# Designing a minibinder against an archaeal TrmB domain protein

The target is an archaeal protein containing a transcription regulator TrmB N-terminal domain.

Target sequence: MTFNINFEKIPRKVLENAIMLNDTLKKIYITLYCCEEPTTPKEIAKKLGYARAYVHMRLCQLESMQLVKRIEDTKRVKFKAIK

Starting binder sequence: SESGRKALQILRNLVRSTFMSDNERKLRANRELLAKTMALDPKEPMRATLRYHAEKAIRKAEAGVAADRAQ

A model of the two together, with the target as the first chain:
């Protein structure tokens, strides 16, 4: 699967936030930002080739840093990057 | 401004590099090698050998990038 990120469309603030993160957190954060809709840890894990549980833990870490927010529906926990 | 535009490009490159595969890094490095080689004095005895090495490495890295994308 080809993973394409349009870095030209990423706002400067998001890039500034990303450079302060280690490589793993940076990849998860940028990937999530580029998703148009709230996204599950499973979907992010599939895109990056990480284990779902690992991605979920890192998303919680990003949430504690106020870079992403948790969105729960009746079936699943989803996340979305804070702008 | 020019300074702000340069800073933005630096930020983009730093974040982009985190996503680069080994094959993409090799491709970039060998394209730089080729450019430096072609800037050498035409009389430099090693110029042709270095060009051949860089071009071969570029073709190999391009194949690797294509294979990565086909997965």
């Amino acid at each position: 699967m080809t993973f394409n990120i349009n870095f030209e469309k990423i706002p400067r603030k998001v890039l500034e936030n990303a450079i302060m993160l280690n490589d793993t957190l940076k990849k998860i954060y940028i990937t999530l930002y580029c998703c148009e809709e709230p996204t599950t840890p499973k979907e992010i894990a599939k895109k990056l080739g990480y284990a779902r549980a690992y991605v979920h833990m890192r998303l919680c870490q990003l949430e504690s840093m106020q870079l992403v927010k948790r969105i729960e529906d009746t079936k699943r926990v989803k996340f979305k990057a804070i702008k | 401004s020019e300074s702000g535009r340069k800073a933005l490009q630096i930020l983009r490159n730093l974040v982009r590099s985190t996503f680069m595969s080994d094959n993409e890094r090799k491709l970039r490095a060998n394209r730089e090698l080729l450019a430096k080689t072609m800037a050498l004095d035409p009389k430099e005895p090693m110029r042709a050998t270095l060009r051949y090495h860089a071009e071969k490495a570029i073709r190999k890295a391009e194949a690797g990038v294509a294979a990565d994308r086909a997965q």

Every structure described here, and every gain, loss or tie, is a computational estimate rather than a measurement.

## 1. R16->W

Can we order R16->W without worrying about losing binding? Yes, predicted binding improves greatly.

In the binder's first helix, R16 lies against target F7, and tryptophan keeps that partner. Nearby, binder L11 reaches target E16, while binder R12 settles against target F7 and moves its hydrogen bond from the backbone of target E8 to that of F7. A broad ring may suit the phenylalanine, though the gain could also come from these neighbouring adjustments. This variant becomes the running best.

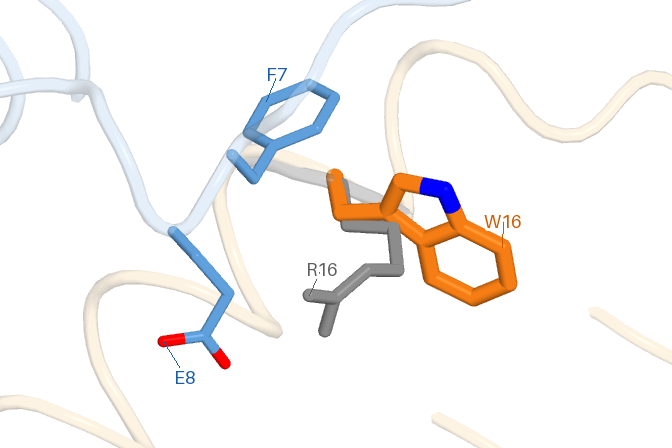
R16->W beside target F7 and E8, with the old side chain in gray, the new one in orange and target residues in blue. These views use one predicted model apiece and draw its polar contacts as dashes; the discussion ignores those that don't recur across predictions.

## 2. V15->M

If V15->M goes into the binder, is the complex more or less stable? Less stable, by prediction.

From the first helix, binder V15 nestles among target F7, L15, A18, I19, K26 and I30. Methionine keeps most of these but loses I30, and binder L11 and R12 give up some contacts too, including the hydrogen bond to target F7. The longer chain probably fits this largely hydrophobic spot less neatly than compact valine. V15 stays.

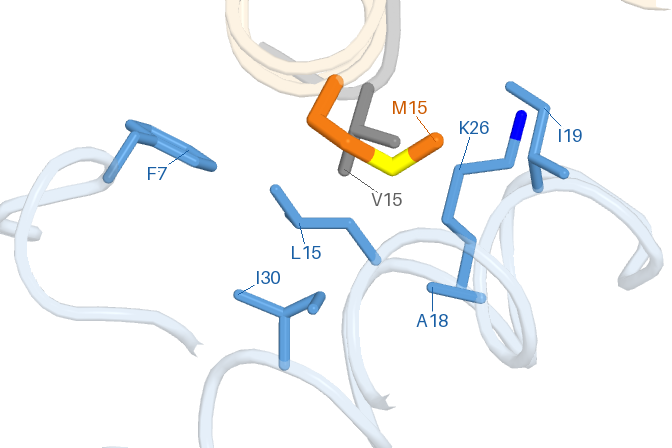
V15->M among target F7, L15, A18, I19, K26 and I30.

## 3. H53->R

Is H53->R expected to enhance or reduce affinity? It is expected to reduce it sharply.

Binder H53 reaches from the third helix to rest on target I19. With arginine there, the binder cannot be placed reliably, so we have no new contacts to read. A long, charged side chain may be a poor substitute for a compact ring beside isoleucine. We keep H53.

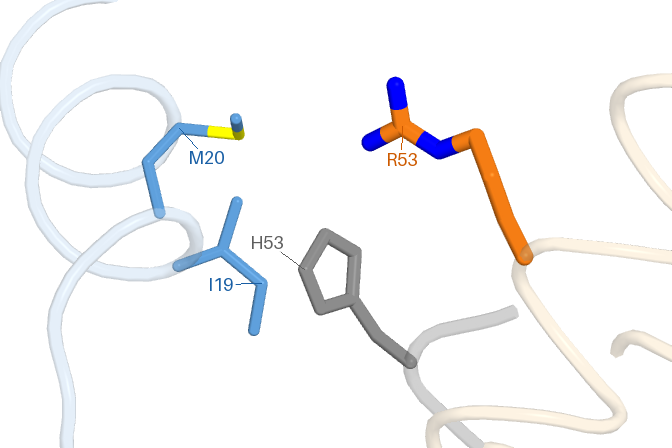
H53->R with target I19 and M20.

## 4. L11->I

Is L11->I safe to order if we want to preserve binding? No, predicted binding drops steeply.

Binder L11, in the first helix, spans target L15, E16 and I19. Isoleucine reaches only L15, and binder V15 also loses target I19. Target R12 gains a hydrogen bond from the backbone of binder G4 and a salt bridge with binder E44, but these apparently do not compensate. Since the two side chains are isomers, shape is the likely issue: isoleucine branches closer to the backbone. L11 stays.

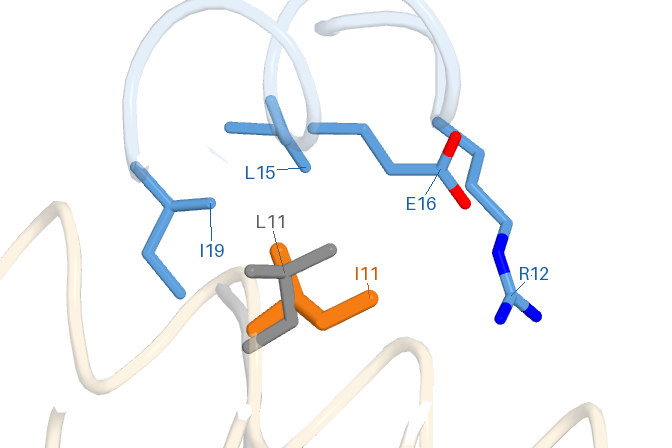
L11->I near target R12, L15, E16 and I19.

## 5. G64->A

Would G64->A make the complex more or less stable? Much less stable, as modelled.

Position 64 is in the binder's third helix, where neither glycine nor alanine makes lasting contact with the target. Elsewhere, binder R12 stops packing against target F7, and binder V15 loses target I19. The added methyl group may act indirectly, but the contacts do not show how. The running best keeps G64.

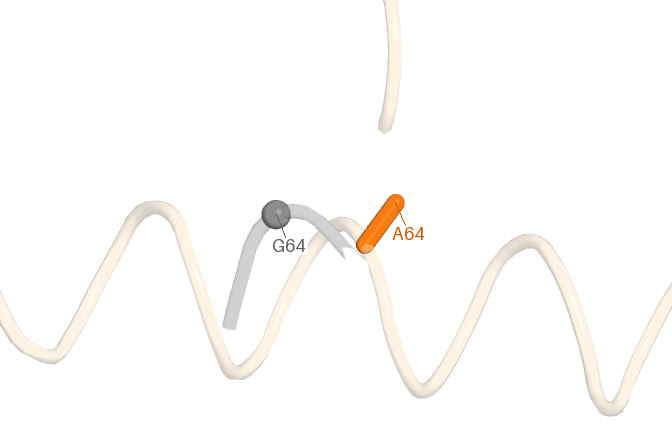
G64->A, with no target residue near enough to draw.

## 6. F19->R

Should we expect F19->R to raise affinity or lower it? The prediction is a large fall.

Binder F19, in the first helix, sits among target I5, F7, K27 and I30. Arginine holds none of them, and the binder adopts a different pose. This change trades an aromatic ring for a positive charge amid hydrophobic residues and a lysine, which plausibly removes an anchor. F19 remains.

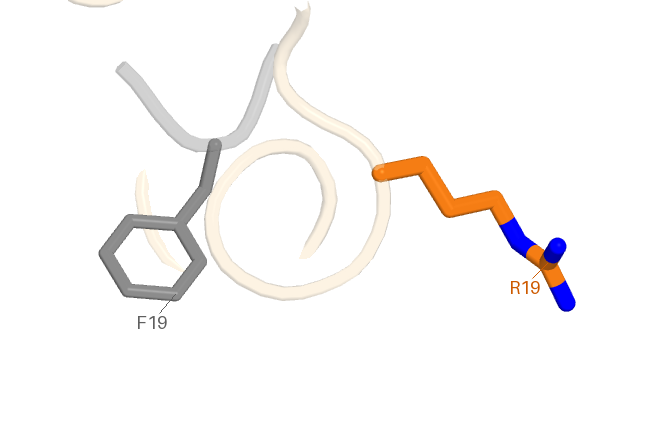
F19->R, with no target residue within drawing range.

## 7. R25->V

Can we order R25->V without sacrificing binding? Yes, binding is predicted to hold steady.

Position 25 belongs to the binder's second helix, and neither side chain consistently meets the target. That probably explains why exchanging a long, charged residue for a small hydrophobic one matters so little here. With no clear gain, the running best is unchanged.

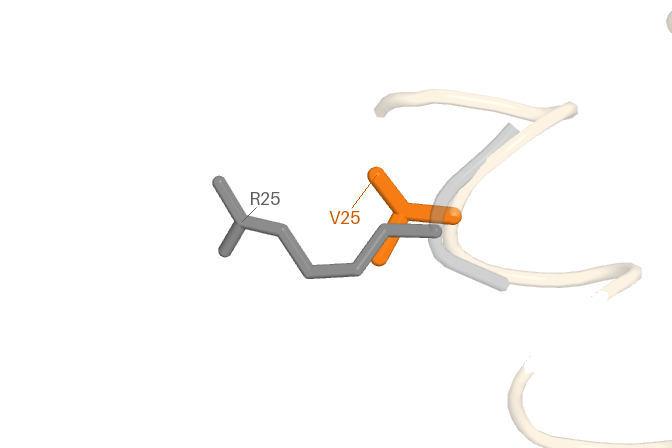
R25->V, with no target residue close enough to appear.

## 8. L8->K, L14->F and F19->R

If L8->K, L14->F and F19->R go in together, does the complex gain or lose stability? It is predicted to lose a great deal.

All three are in the binder's first helix: L8 leans on target R12, L14 grazes target I19, and F19 occupies the patch around target F7 and I30. The variant has no dependable pose. Lysine could repel target R12, but F19->R is already very damaging alone, so we cannot judge its companions. None is kept.

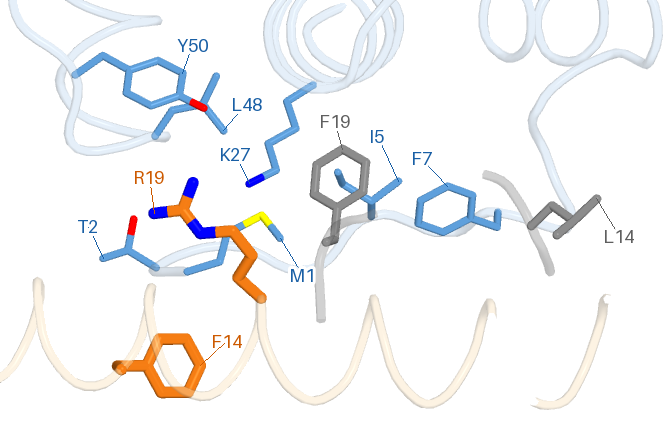
F19->R and L14->F, with target residues including I5, F7, K27 and L48.

## 9. L11->Y

Is L11->Y likely to enhance affinity or reduce it? A large reduction is expected.

Binder L11 fits against target L15, E16 and I19, whereas tyrosine leaves the binder's placement uncertain. Its rigid, hydroxyl-bearing ring may be too bulky for that space. Taken with the isoleucine variant, this suggests a preference for leucine's particular shape, and we retain L11.

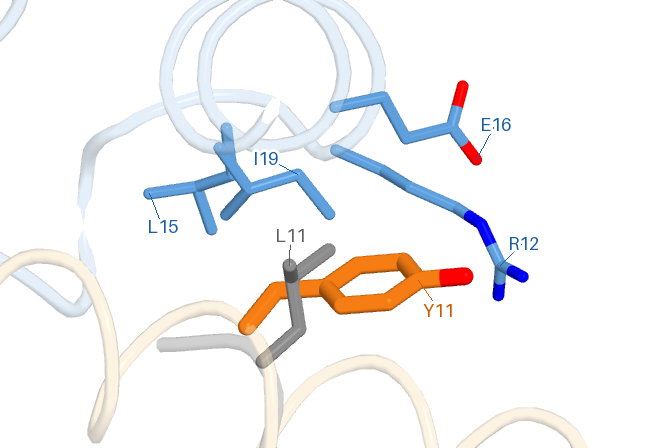
L11->Y beside target R12, L15, E16 and I19.

## 10. K60->G

Could we order K60->G and still count on binding? Yes, computed binding stays about level.

Binder K60, in the third helix, forms a salt bridge with target D23. Glycine gives that up, and binder L11 also loses target E16. The bridge seems to contribute little, as often happens when water competes for both charges. The running best still carries K60.

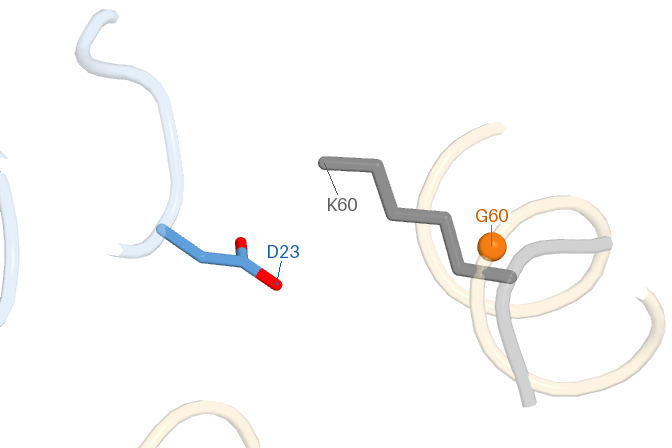
K60->G with target D23.

## 11. V15->S, T18->Q and F19->I

With V15->S, T18->Q and F19->I in the binder, is the complex more or less stable? Far less stable, according to the prediction.

In the first helix, binder V15 and F19 share target F7 and I30, while binder T18 lies against target D23, K26 and K27 and hydrogen-bonds to K26. No trustworthy arrangement emerges for the variant. Serine brings polarity to a greasy site, glutamine adds length, and isoleucine removes a ring; any of these could contribute. All three are set aside.

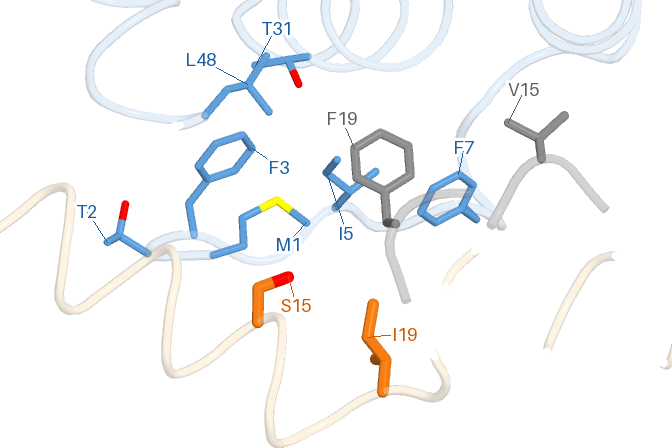
V15->S and F19->I, with target residues including I5, F7, T31 and L48.

## 12. Q9->S, L11->V and F19->M

Do we expect Q9->S, L11->V and F19->M together to strengthen or weaken affinity? We expect them to weaken it greatly.

Binder Q9 only brushes target E8, but its first-helix neighbours L11 and F19 cover hydrophobic surface around target I19 and F7 respectively. The variant's pose is unresolved. Shortening leucine and removing the aromatic ring are the likelier causes, although the three effects cannot be separated. The running best stands.

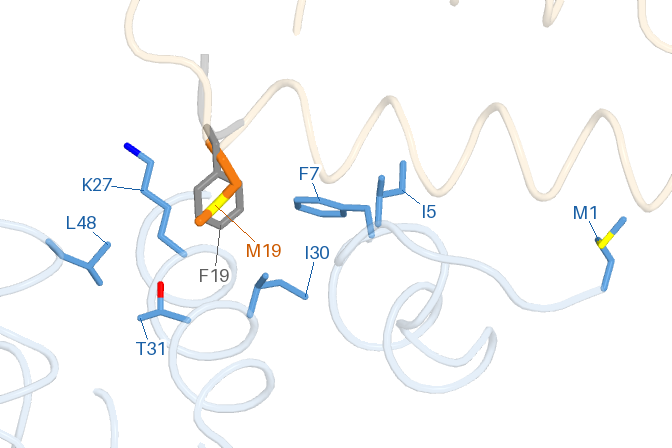
F19->M among target residues including I5, F7, K27 and I30.

## 13. T18->R

Can we order T18->R with no fear for binding? No, a large loss is predicted.

Binder T18 tucks against target D23, K26 and K27. Arginine makes a salt bridge with D23 and still touches K26, but it loses K27 and the hydrogen bond, and brings its positive charge close to that of K26. Binder M46 also gains contact with target R12. Repulsion and extra bulk probably outweigh the new interactions, and T18 stays.

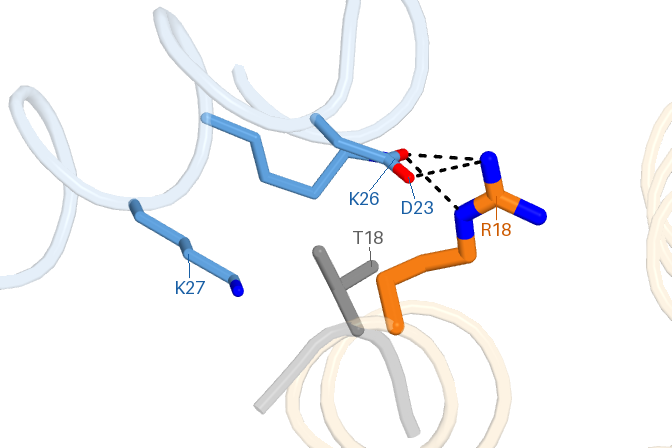
T18->R beside target D23, K26 and K27.

## 14. L8->F, F19->Q and M46->H

Would L8->F, F19->Q and M46->H stabilize or destabilize the complex? They strongly destabilize the modelled complex.

Target R12 is contacted by binder L8 from the first helix and, faintly, by binder M46 from the third. After the changes, the binder has no convincing position on the target. Putting polar glutamine in the hydrophobic site of binder F19 is a reasonable suspect, but this variant does not isolate it. We carry none of these forward.

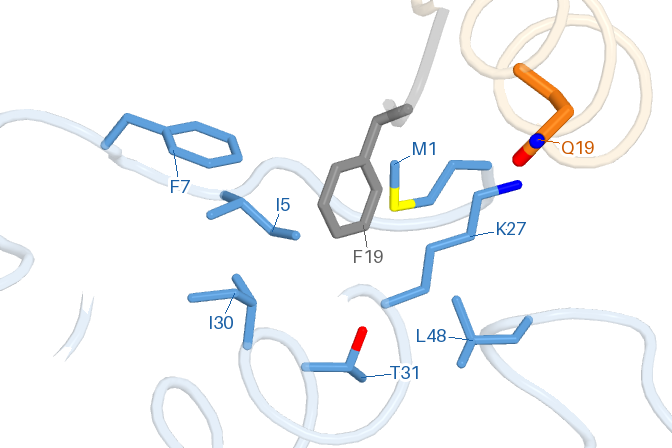
F19->Q with target residues including I5, F7, K27 and I30.

## 15. W16->R, R25->V and G64->A

Is the combination of W16->R, R25->V and G64->A expected to enhance or reduce affinity? It is expected to enhance it.

The restored binder R16 lies against target F7, as tryptophan does, and adds a salt bridge with target E8. Binder positions 25 and 64 have no persistent target contact before or after.

It is tempting to credit the bridge, but recall the single changes: tryptophan far outperforms arginine in the starting design, R25->V is neutral, and G64->A is very harmful. The effects appear to depend on one another in a way the contacts do not explain. This variant becomes the running best, with R16, V25 and A64.

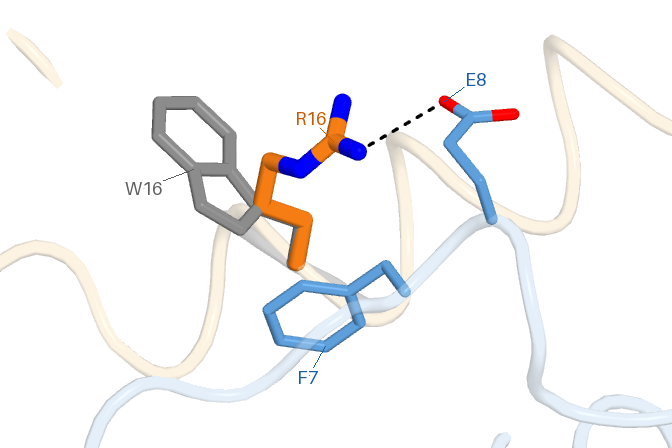
W16->R next to target F7 and E8.

## 16. R16->E

Can we now order R16->E without losing binding? Yes, predicted binding is about the same.

Glutamate at binder position 16 gives up the salt bridge with target E8 but still rests against target F7. Tolerance of a charge reversal suggests that the bridge is dispensable. What arginine, tryptophan and glutamate share here is contact with the target's ring. The running best retains R16.

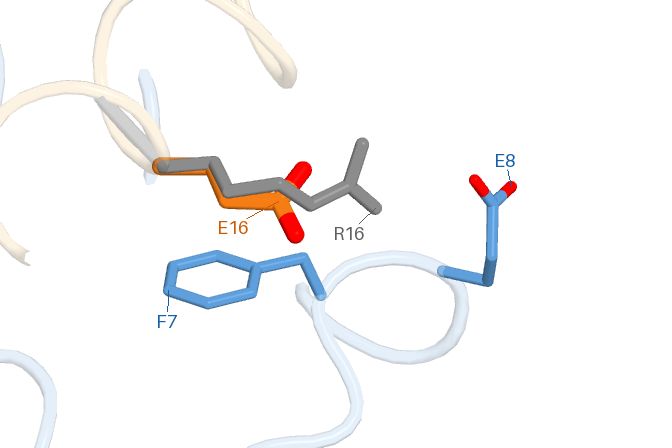
R16->E alongside target F7 and E8.

## 17. T18->V

If T18->V goes in, is the complex more or less stable? About equally stable, as computed.

Valine preserves the packing against target D23, K26 and K27 but cannot hydrogen-bond to K26, and binder V15 loses touch with target I19 and K26. Because valine resembles threonine with a methyl in place of the hydroxyl, a small branched shape seems to matter more than the bond. That also fits arginine's poor showing here. We stay with T18.

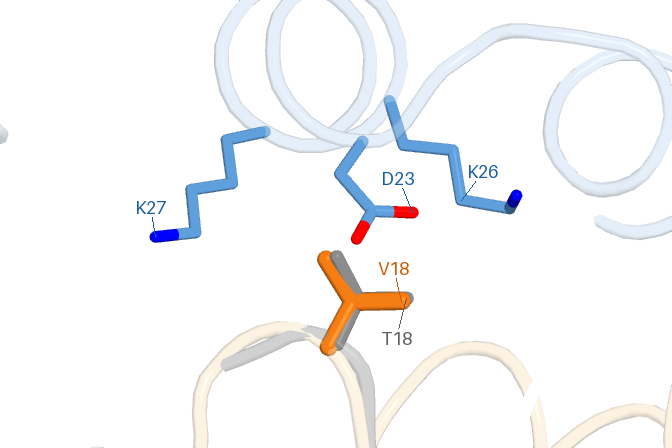
T18->V with target D23, K26 and K27.

## 18. V15->P

Should V15->P increase affinity or decrease it? A steep decrease is predicted.

In the running best, binder V15 meets target L15, A18, I19, K26 and I30. Proline sustains no target contact, and the binder sits differently. Lacking the backbone amide hydrogen that a helix relies on, proline probably distorts the first helix in the middle of its binding face. V15 is kept.

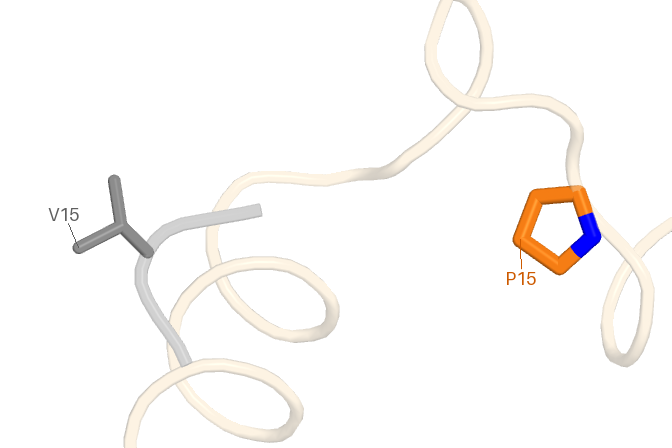
V15->P, with no target residue near enough to show.

## 19. R12->V, F19->I and K60->V

Can we order R12->V, F19->I and K60->V together without risking binding? No, predicted binding falls a long way.

Binder R12 touches target F7, E8 and L15, with a hydrogen bond to the F7 backbone and a salt bridge to E8; valine retains only the packing against F7. Isoleucine at binder position 19 likewise keeps target F7 but loses I5, K27 and I30, and binder V60 merely skims target D23. Binder L11 and T18 also lose target E16 and K27 respectively.

Since K60->G is tolerated in the earlier design, the two first-helix changes are the likelier causes, though neither is tested alone. The running best is unchanged.

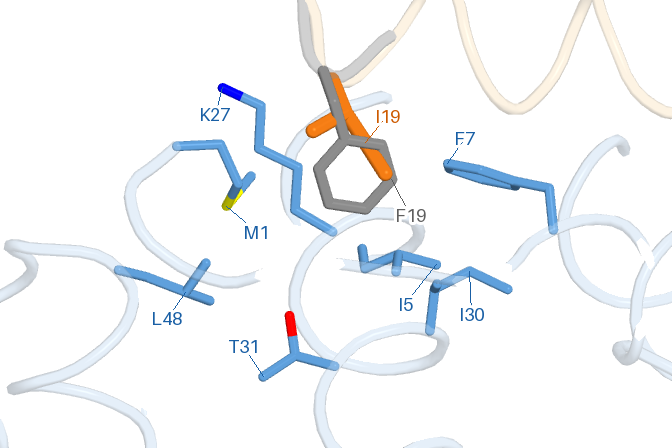
F19->I among target residues including I5, F7, K27 and I30.

## What this target asks of a binder

The best design overall is variant 15: SESGRKALQILRNLVRSTFMSDNEVKLRANRELLAKTMALDPKEPMRATLRYHAEKAIRKAEAAVAADRAQ

Its modelled interface is confident, and it is predicted to bind far better than the start. Yet it differs only by R25->V and G64->A, neither of which steadily touches the target, so direct contacts at those positions cannot account for the gain.

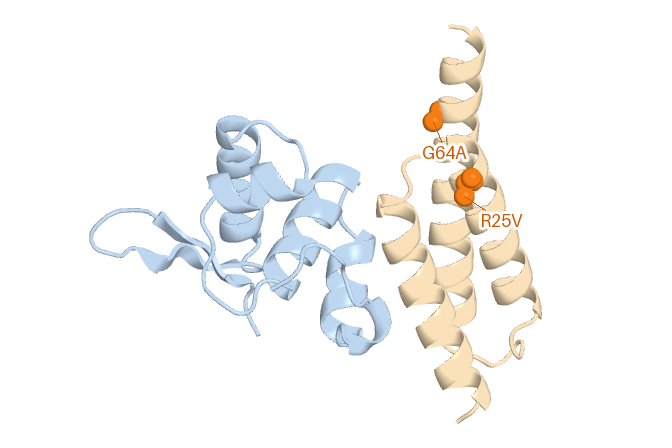
The whole final complex, with the target in pale blue, the binder in pale orange and the side chains changed by R25->V and G64->A as orange spheres.

The predictions favor a first helix that lays well-fitted hydrophobic side chains across target I5, F7, L15, I19 and I30. On the binder, that means leucine at 11, compact valine at 15 and aromatic phenylalanine at 19. Position 18 takes a small branched residue, threonine or valine, against target D23, K26 and K27. Binder H53 supports this face by covering target I19, and binder L8 and R12 seem worth keeping, although they are changed only in combinations.

There is more freedom at binder position 16, where each residue tried reaches target F7 and the preference seems to depend on the rest of the sequence. The salt bridges to target E8 from binder R16 and to target D23 from binder K60 each appear optional.

The predictions argue against isoleucine or tyrosine at binder position 11, methionine or proline at 15, removal of the ring at 19, and arginine at 18, 19 or 53. Above all, they favor preserving the shape of the hydrophobic face over adding charge pairs around it.